# Designing a minibinder for a DinB-like protein

The target is a bacterial DinB-like domain-containing protein.

Target sequence: MSEPWLTPDGARGAEARRADLLKGLQQVQHWIEEALHQLPDEAALWWEPAPGVPSIGARVQHILGASRRLAAYALDPAPDPEALAAEARTDWTPRGDSREQLLDALRRQFAALAERIEALSDAELDAVRPVGRRRLPVRRATILHHLIEHAAHHSGQLILLVRLYARR

Starting minibinder sequence: SDDDEVKAEFKKALKKLLGIDVTDGDIANPSSLESSMPSSVSTLFRMQFFFMQDIMASPDSSAPMKKLKRQVLEVAKEFAQQ

Folding the sequences together gives this model.
Amino acid sequence: MSEPWLTPDGARGAEARRADLLKGLQQVQHWIEEALHQLPDEAALWWEPAPGVPSIGARVQHILGASRRLAAYALDPAPDPEALAAEARTDWTPRGDSREQLLDALRRQFAALAERIEALSDAELDAVRPVGRRRLPVRRATILHHLIEHAAHHSGQLILLVRLYARR
Amino acid sequence: SDDDEVKAEFKKALKKLLGIDVTDGDIANPSSLESSMPSSVSTLFRMQFFFMQDIMASPDSSAPMKKLKRQVLEVAKEFAQQ
């Protein structure tokens, strides 16, 4: 099976920017799903290997939470930094969802995000958005790119934890 | 100490895998090796490597963390054997 980034899309010019973001999103979703599908049981999902080392499940919760908040900064009309910061503090508290519940949440959230990205014009991708309490000026495209980078970073952690669980 | 021995073994595995000398500073700094990494190293290993460094750099001396560092070392050795 080929990885998403190797799949031809034919996008050029104005379409290429959105296509690149969509490919990145598809790629990180692929890595997260592969990691979750490789788990031998539900216990692996919530296993904490050592003090201060969050489980796969908690990291997926964080990926979904951080991705939603970054999407809010990029795409929502009036994101509330205080509300988003308060929400972020709960990412790491294990909720105990099943593997299928986490996969369903990932699929729904990323599909909704993909639709919103597809709807953006080049001018909208170039628009500057205030991010965080400091209202730092960041282009919408850059926020979306960081969303992908952040998820990719945590995907590597998931992949390693799958391997470590097998050696527990 | 045991932690020092595990880090030394980890550096040896990374040297075999990457073909370069790996320092304690490289382990402590996740980005220090990015420009030196061979193009043949898979994206999936690169993604895992930052987490391996975080674990190996941990100052936590608890028994679960010591075990985790040894597990990380075994994964690194498997990559180095390929």

None of these binders has been made or tested, so every structure and binding effect is a prediction.

## F51S + M52E

The first design, F51S + M52E, is predicted to weaken binding severely. In the starting binder, F51 of helix 4 lies against target V53, R59, Q157, L160 and L161, and M52 also touches L160. The variant cannot be placed reliably on the target. A small polar serine and a charged glutamate probably suit this leucine-rich patch poorly, although their effects cannot be separated.

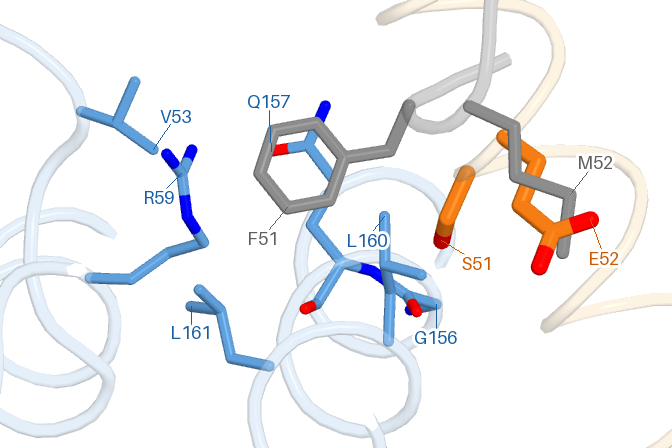
F51S + M52E near target V53, R59, Q157, L160 and L161, with old side chains gray, new ones orange and target residues blue. Each close-up shows one of several predicted models, with close polar atoms joined by dashes; the description keeps to bonds found in a majority of the models.

## P64L

With P64L, predicted binding is greatly reduced. P64, in binder helix 5, rests against A50 and P51 of a target loop, whereas the leucine variant has no dependable docked position. Proline's compact ring may fit this loop better than a longer side chain, or its rigidity may help shape the binder.

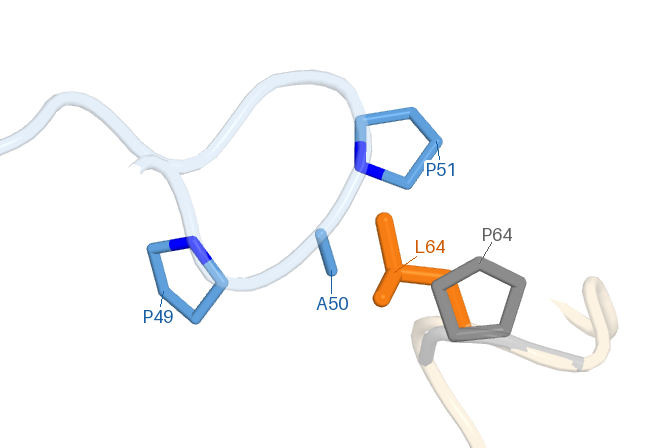
P64L laid onto the earlier design's pose, beside target P49, A50 and P51.

## L68P

L68P is predicted to be highly damaging. L68, also in helix 5, makes nonpolar contacts with target P49, V53 and L164. With proline, the binder's placement becomes uncertain. Proline has less reach and cannot donate a backbone hydrogen bond, so it probably disturbs both the contacts and the helix.

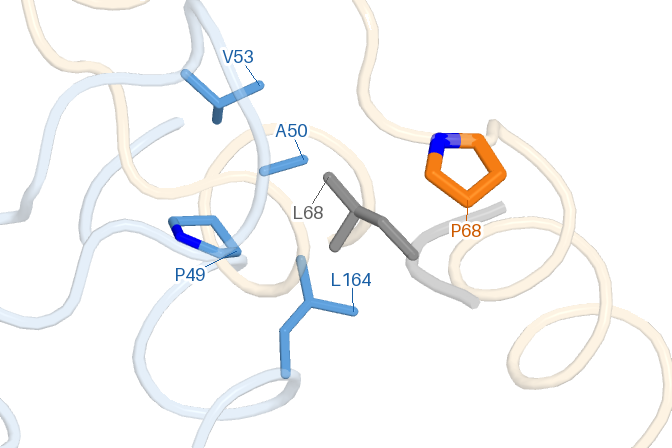
L68P laid onto the earlier design's pose, near target P49, A50, V53 and L164.

## E78P

The E78P design is a much poorer predicted binder. E78, late in helix 5, forms a salt bridge with target R167, while proline keeps no consistent contact with the target. The likely costs are the lost charge pairing and a distorted helix.

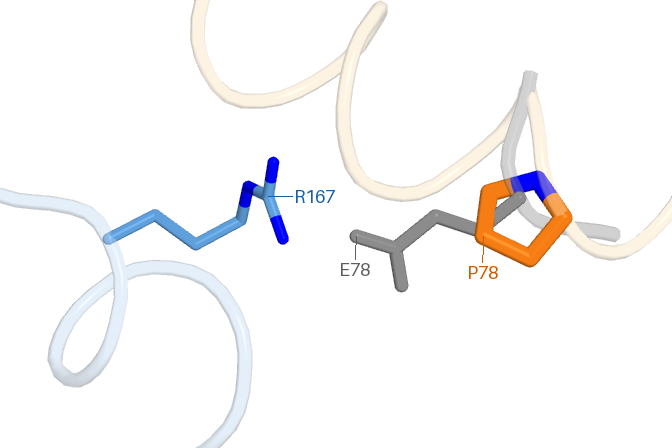
E78P beside target R167.

## M52A

M52A on its own is predicted to be very harmful. Methionine lies against target L160, which alanine only grazes. Nearby, binder M47 loses contact with target S155 and G156, while binder Q48 gains contact with G156. Position 52 seems to need enough nonpolar bulk to cover L160, and perhaps to keep helix 4 seated.

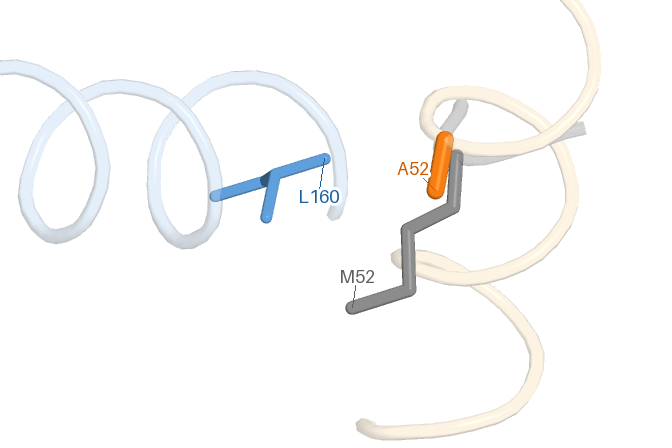
M52A beside target L160.

## F51W

Predicted binding falls sharply with F51W. Phenylalanine fits among target V53, R59, Q157, L160 and L161, but the tryptophan variant finds no convincing arrangement on the target. Both residues are aromatic, so the larger ring system may simply exceed the space available.

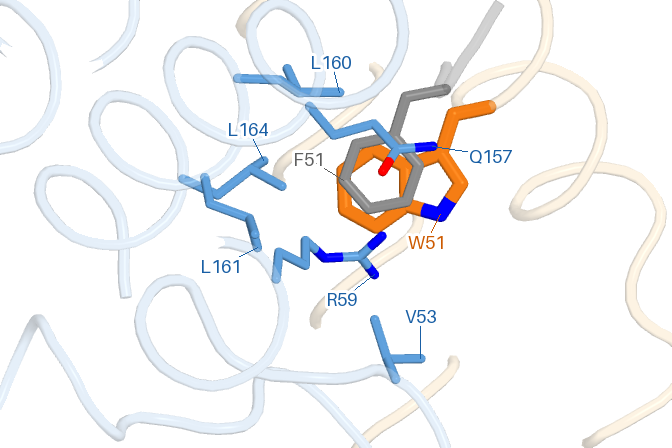
F51W among target V53, R59, Q157, L160, L161 and L164.

## F51S + Q71M

F51S + Q71M is predicted to weaken binding greatly. Besides removing the phenylalanine from the patch around target L160 and L161, it replaces Q71 of helix 5, which touches target R167 and hydrogen-bonds to its backbone. No reliable complex emerges. F51S is the natural suspect, being shared with the first design, but neither design isolates it.

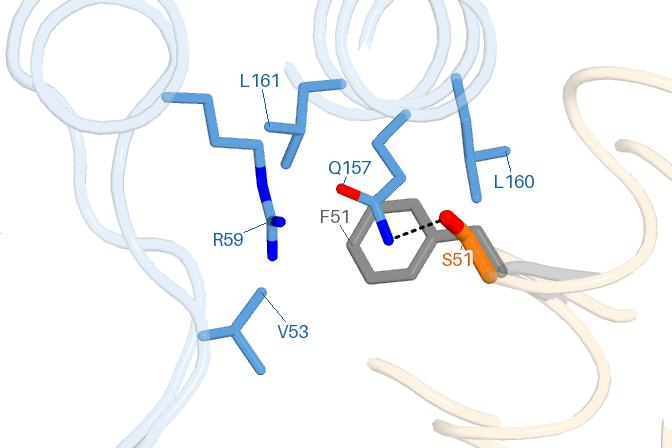
The F51S substitution near target V53, R59, Q157, L160 and L161.

## L68I

L68I makes a far poorer predicted binder. Leucine's contacts with target P49, V53 and L164 give way to an uncertain binding arrangement. Isoleucine has the same size and similar hydrophobicity, but it branches closer to the backbone. Taken with L68P, this suggests that the site depends on leucine's shape and its ease of fitting into a helix.

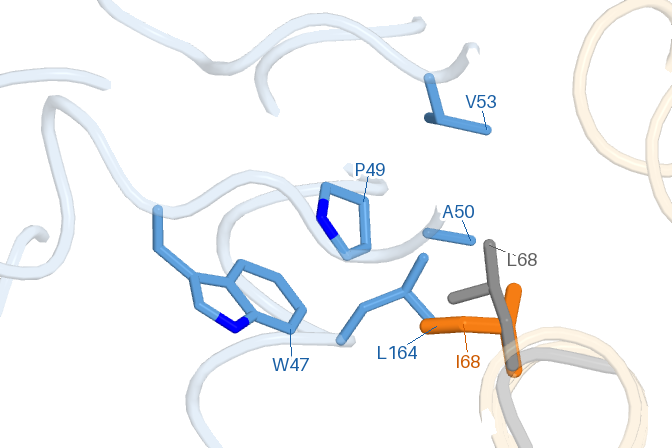
L68I near target W47, P49, A50, V53 and L164.

## D60E + S62A

Predicted binding is essentially unchanged by D60E + S62A. Both positions lie in the binder loop between helices 4 and 5, and both original residues merely brush target P51. The longer glutamate makes fuller contact with P51, while alanine remains at the fringe. This peripheral gain apparently adds little, and the starting sequence remains the best design so far.

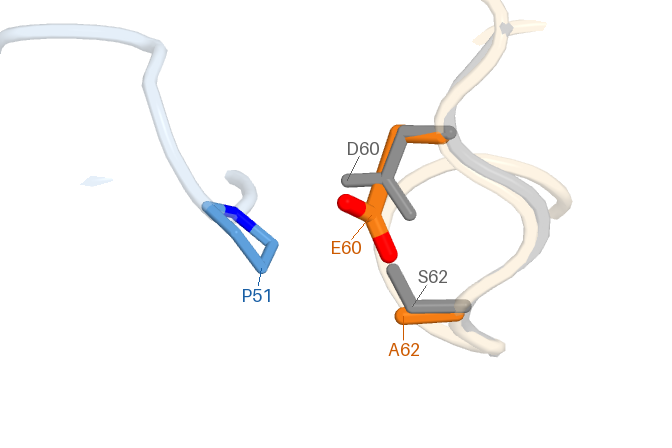
D60E + S62A beside target P51.

## Q48A

Q48A is predicted to be harmful. Q48, in helix 4, lies along target I159, L160 and R163 and hydrogen-bonds to R163. Alanine only skims target G156 and L160. Binder M47 gains contact with I159, and binder E78 forms a salt bridge with R163, but these do not seem to replace glutamine's combination of reach and a polar tip.

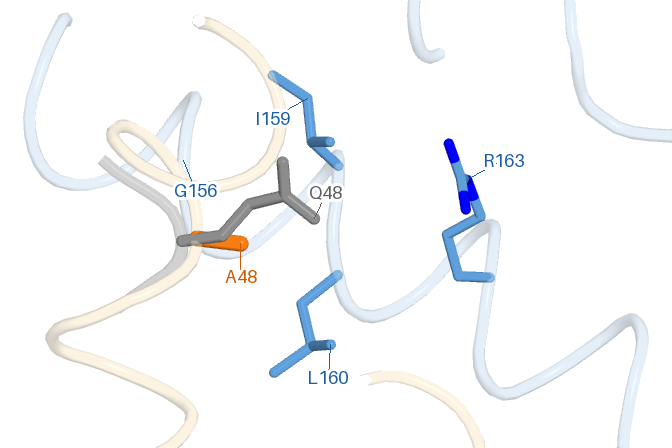
Q48A near target G156, I159, L160 and R163.

## E78Y

For E78Y, predicted binding is reduced. The salt bridge to target R167 disappears, and tyrosine makes only glancing contact with target R163 and R167. Tyrosine is more compatible with a helix than proline, which may explain the smaller penalty. Both results suggest that this position benefits from a negative charge.

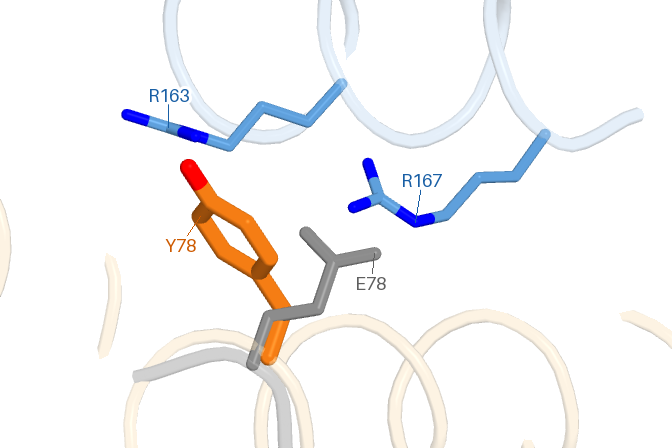
E78Y beside target R163 and R167.

## L44D + F51L

L44D + F51L is predicted to strengthen binding, and it becomes the best design so far. In helix 4, L44 hardly reaches target I159, whereas D44 forms a salt bridge with target R163. L51 keeps phenylalanine's contacts with target R59, Q157, L160 and L161, but not V53. Elsewhere, binder D60 gains contact with target P51 as binder P64 loses it, and binder V75 loses contact with R163.

The new charge pair is a plausible source of the gain, and leucine may also fit well, but neither substitution is tried alone. Both are carried forward.

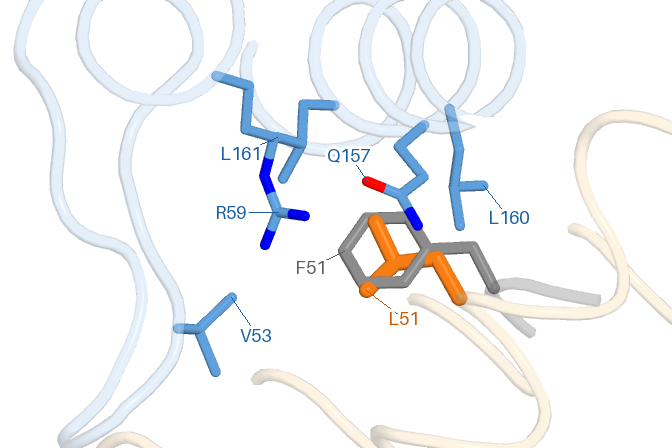
The F51L substitution among target V53, R59, Q157, L160 and L161.

## D44F

Applied to this new background, D44F is predicted to be severely damaging. Phenylalanine settles against target I159, but the salt bridge to R163 is gone, and binder D60 loses its contact with target P51. Here, pairing with the arginine appears more valuable than adding hydrophobic surface. D44 stays.

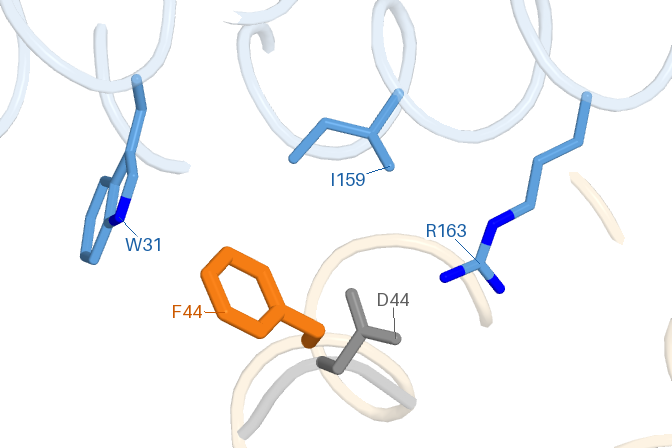
D44F near target W31, I159 and R163.

## Q48S + K67L

Q48S + K67L gives a much poorer predicted binder. Q48 contacts target I159 and L160 and hydrogen-bonds to R163, while K67 of helix 5 only brushes target R168. The variant has no trustworthy docked position. Serine is probably too short to replace glutamine, as Q48A also suggests, but K67L may share responsibility.

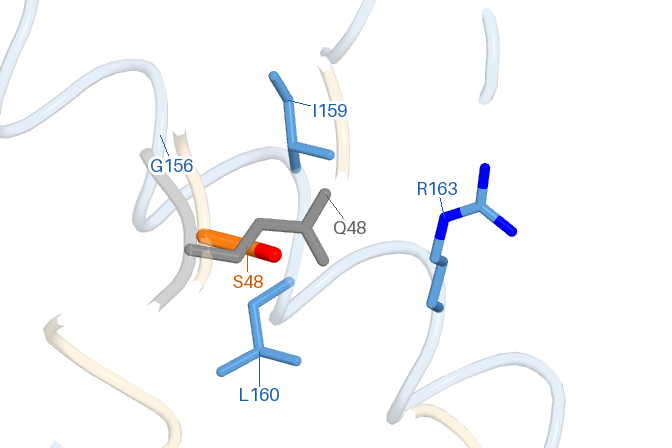
The Q48S substitution near target G156, I159, L160 and R163.

## Q71L

Predicted binding is improved by Q71L. In the best design so far, Q71 touches target R167 and hydrogen-bonds to the backbones of target L164 and R167. Leucine gives up those bonds and lies against R167 and R168, while binder L68 loses contact with L164.

Arginine has a hydrocarbon stretch below its charged tip, which may make a good surface for leucine. The earlier Q71M says little about this, because it came with F51S. Q71L joins L44D + F51L in the best design so far.

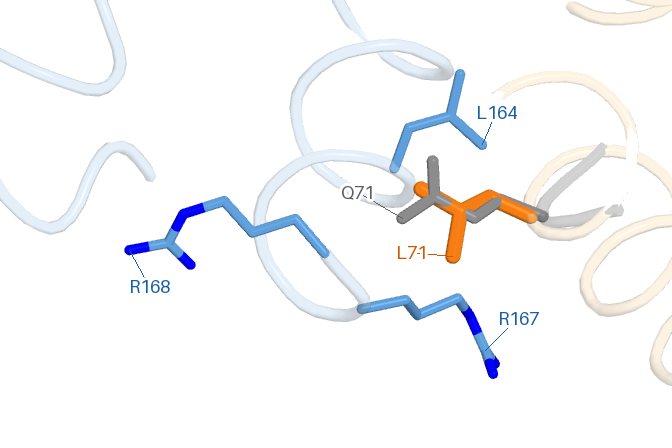
Q71L near target L164, R167 and R168.

## L51M + M52L

Exchanging neighbors with L51M + M52L is predicted to weaken binding substantially. M51 still touches target Q157, L160 and L161 but loses R59, and L52 contacts L160 as methionine did. These modest changes do not fully explain so large an effect. The exact side-chain shapes may matter, but the loss cannot be assigned to either position.

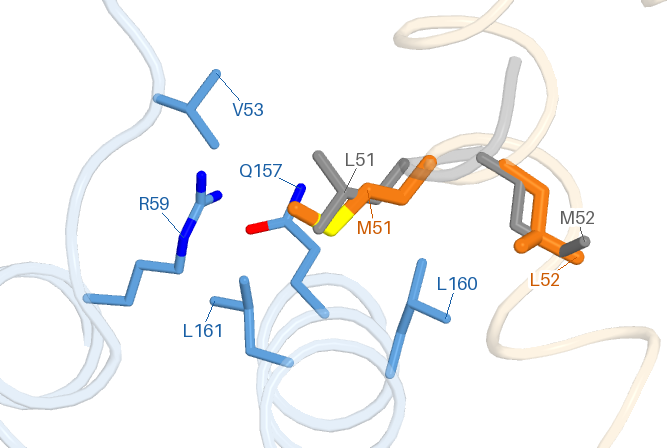
L51M + M52L near target V53, R59, Q157, L160 and L161.

## M52I

M52I is predicted to be tolerated, with little change either way. Isoleucine rests against target L160 just as methionine does. Set beside M52A, this suggests that position 52 needs a sizeable nonpolar side chain but allows some choice of shape. The best design so far keeps M52.

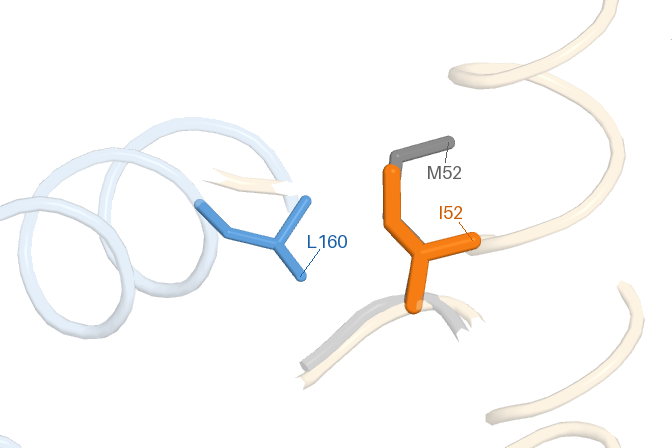
M52I beside target L160.

## Q53F

Q53F is predicted to be advantageous, and it is retained. Neither glutamine nor phenylalanine at this helix 4 position makes lasting contact with the target. The one gain is indirect: binder Q48 lies more closely against target R163, as it did in the starting design. Phenylalanine might steady the binder's own fold, but the contacts do not establish a cause.

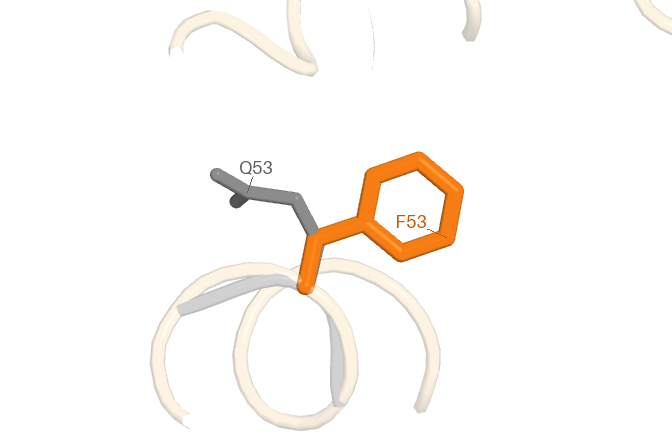
Q53F, with no target residue close enough to be drawn.

## The final design

The best design overall carries L44D + F51L + Q71L + Q53F. It is a far better predicted binder than the starting sequence, and its interface is modelled with confidence.

Final sequence: SDDDEVKAEFKKALKKLLGIDVTDGDIANPSSLESSMPSSVSTDFRMQFFLMFDIMASPDSSAPMKKLKRLVLEVAKEFAQQ

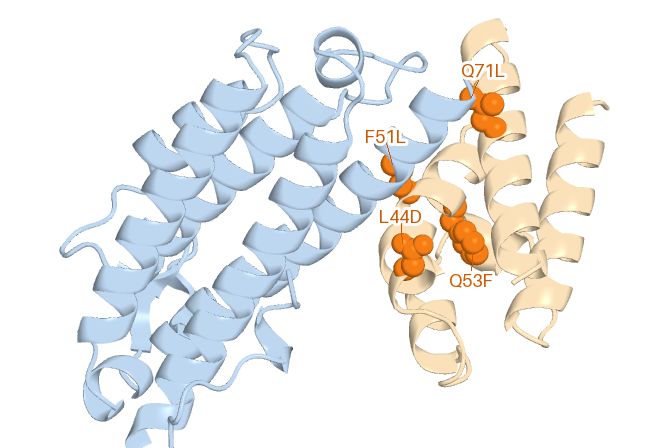
The whole final complex, with the target pale blue, the binder pale orange and side chains that differ from the start as orange spheres.

## What this target wants from a binder

The predictions favor two helices that cover the nonpolar patch around target L160, L161 and L164 and pair acidic residues with the nearby arginines.

On binder helix 4, they favor leucine at 51, in the company of D44, and methionine or isoleucine at 52. Position 48 is best served by glutamine, which reaches target I159 and L160 and hydrogen-bonds to R163. Phenylalanine is favored at 53, for reasons that remain unclear. Binder M47 also contacts target W31, G156 and I159, and binder F50 meets H153, though neither position is varied.

On helix 5, the predictions favor proline at 64 and leucine at 68 against the target loop spanning P49 to V53, with leucine at 71 alongside target R167. Binder M65, V72, V75 and F79 extend this surface, but their preferences are unexplored.

The favored charge pairs are binder D44 with target R163 and binder E78 with target R167. An aromatic replacement for either acid reduces predicted binding.

The predictions argue against proline at 68 or 78, leucine at 64, tryptophan at 51 and short side chains at 48 or 52. Serine at 51 is also suspect, though it appears only in combinations. Even conservative substitutions deserve caution, since both L68I and L51M + M52L preserve hydrophobicity yet greatly weaken predicted binding.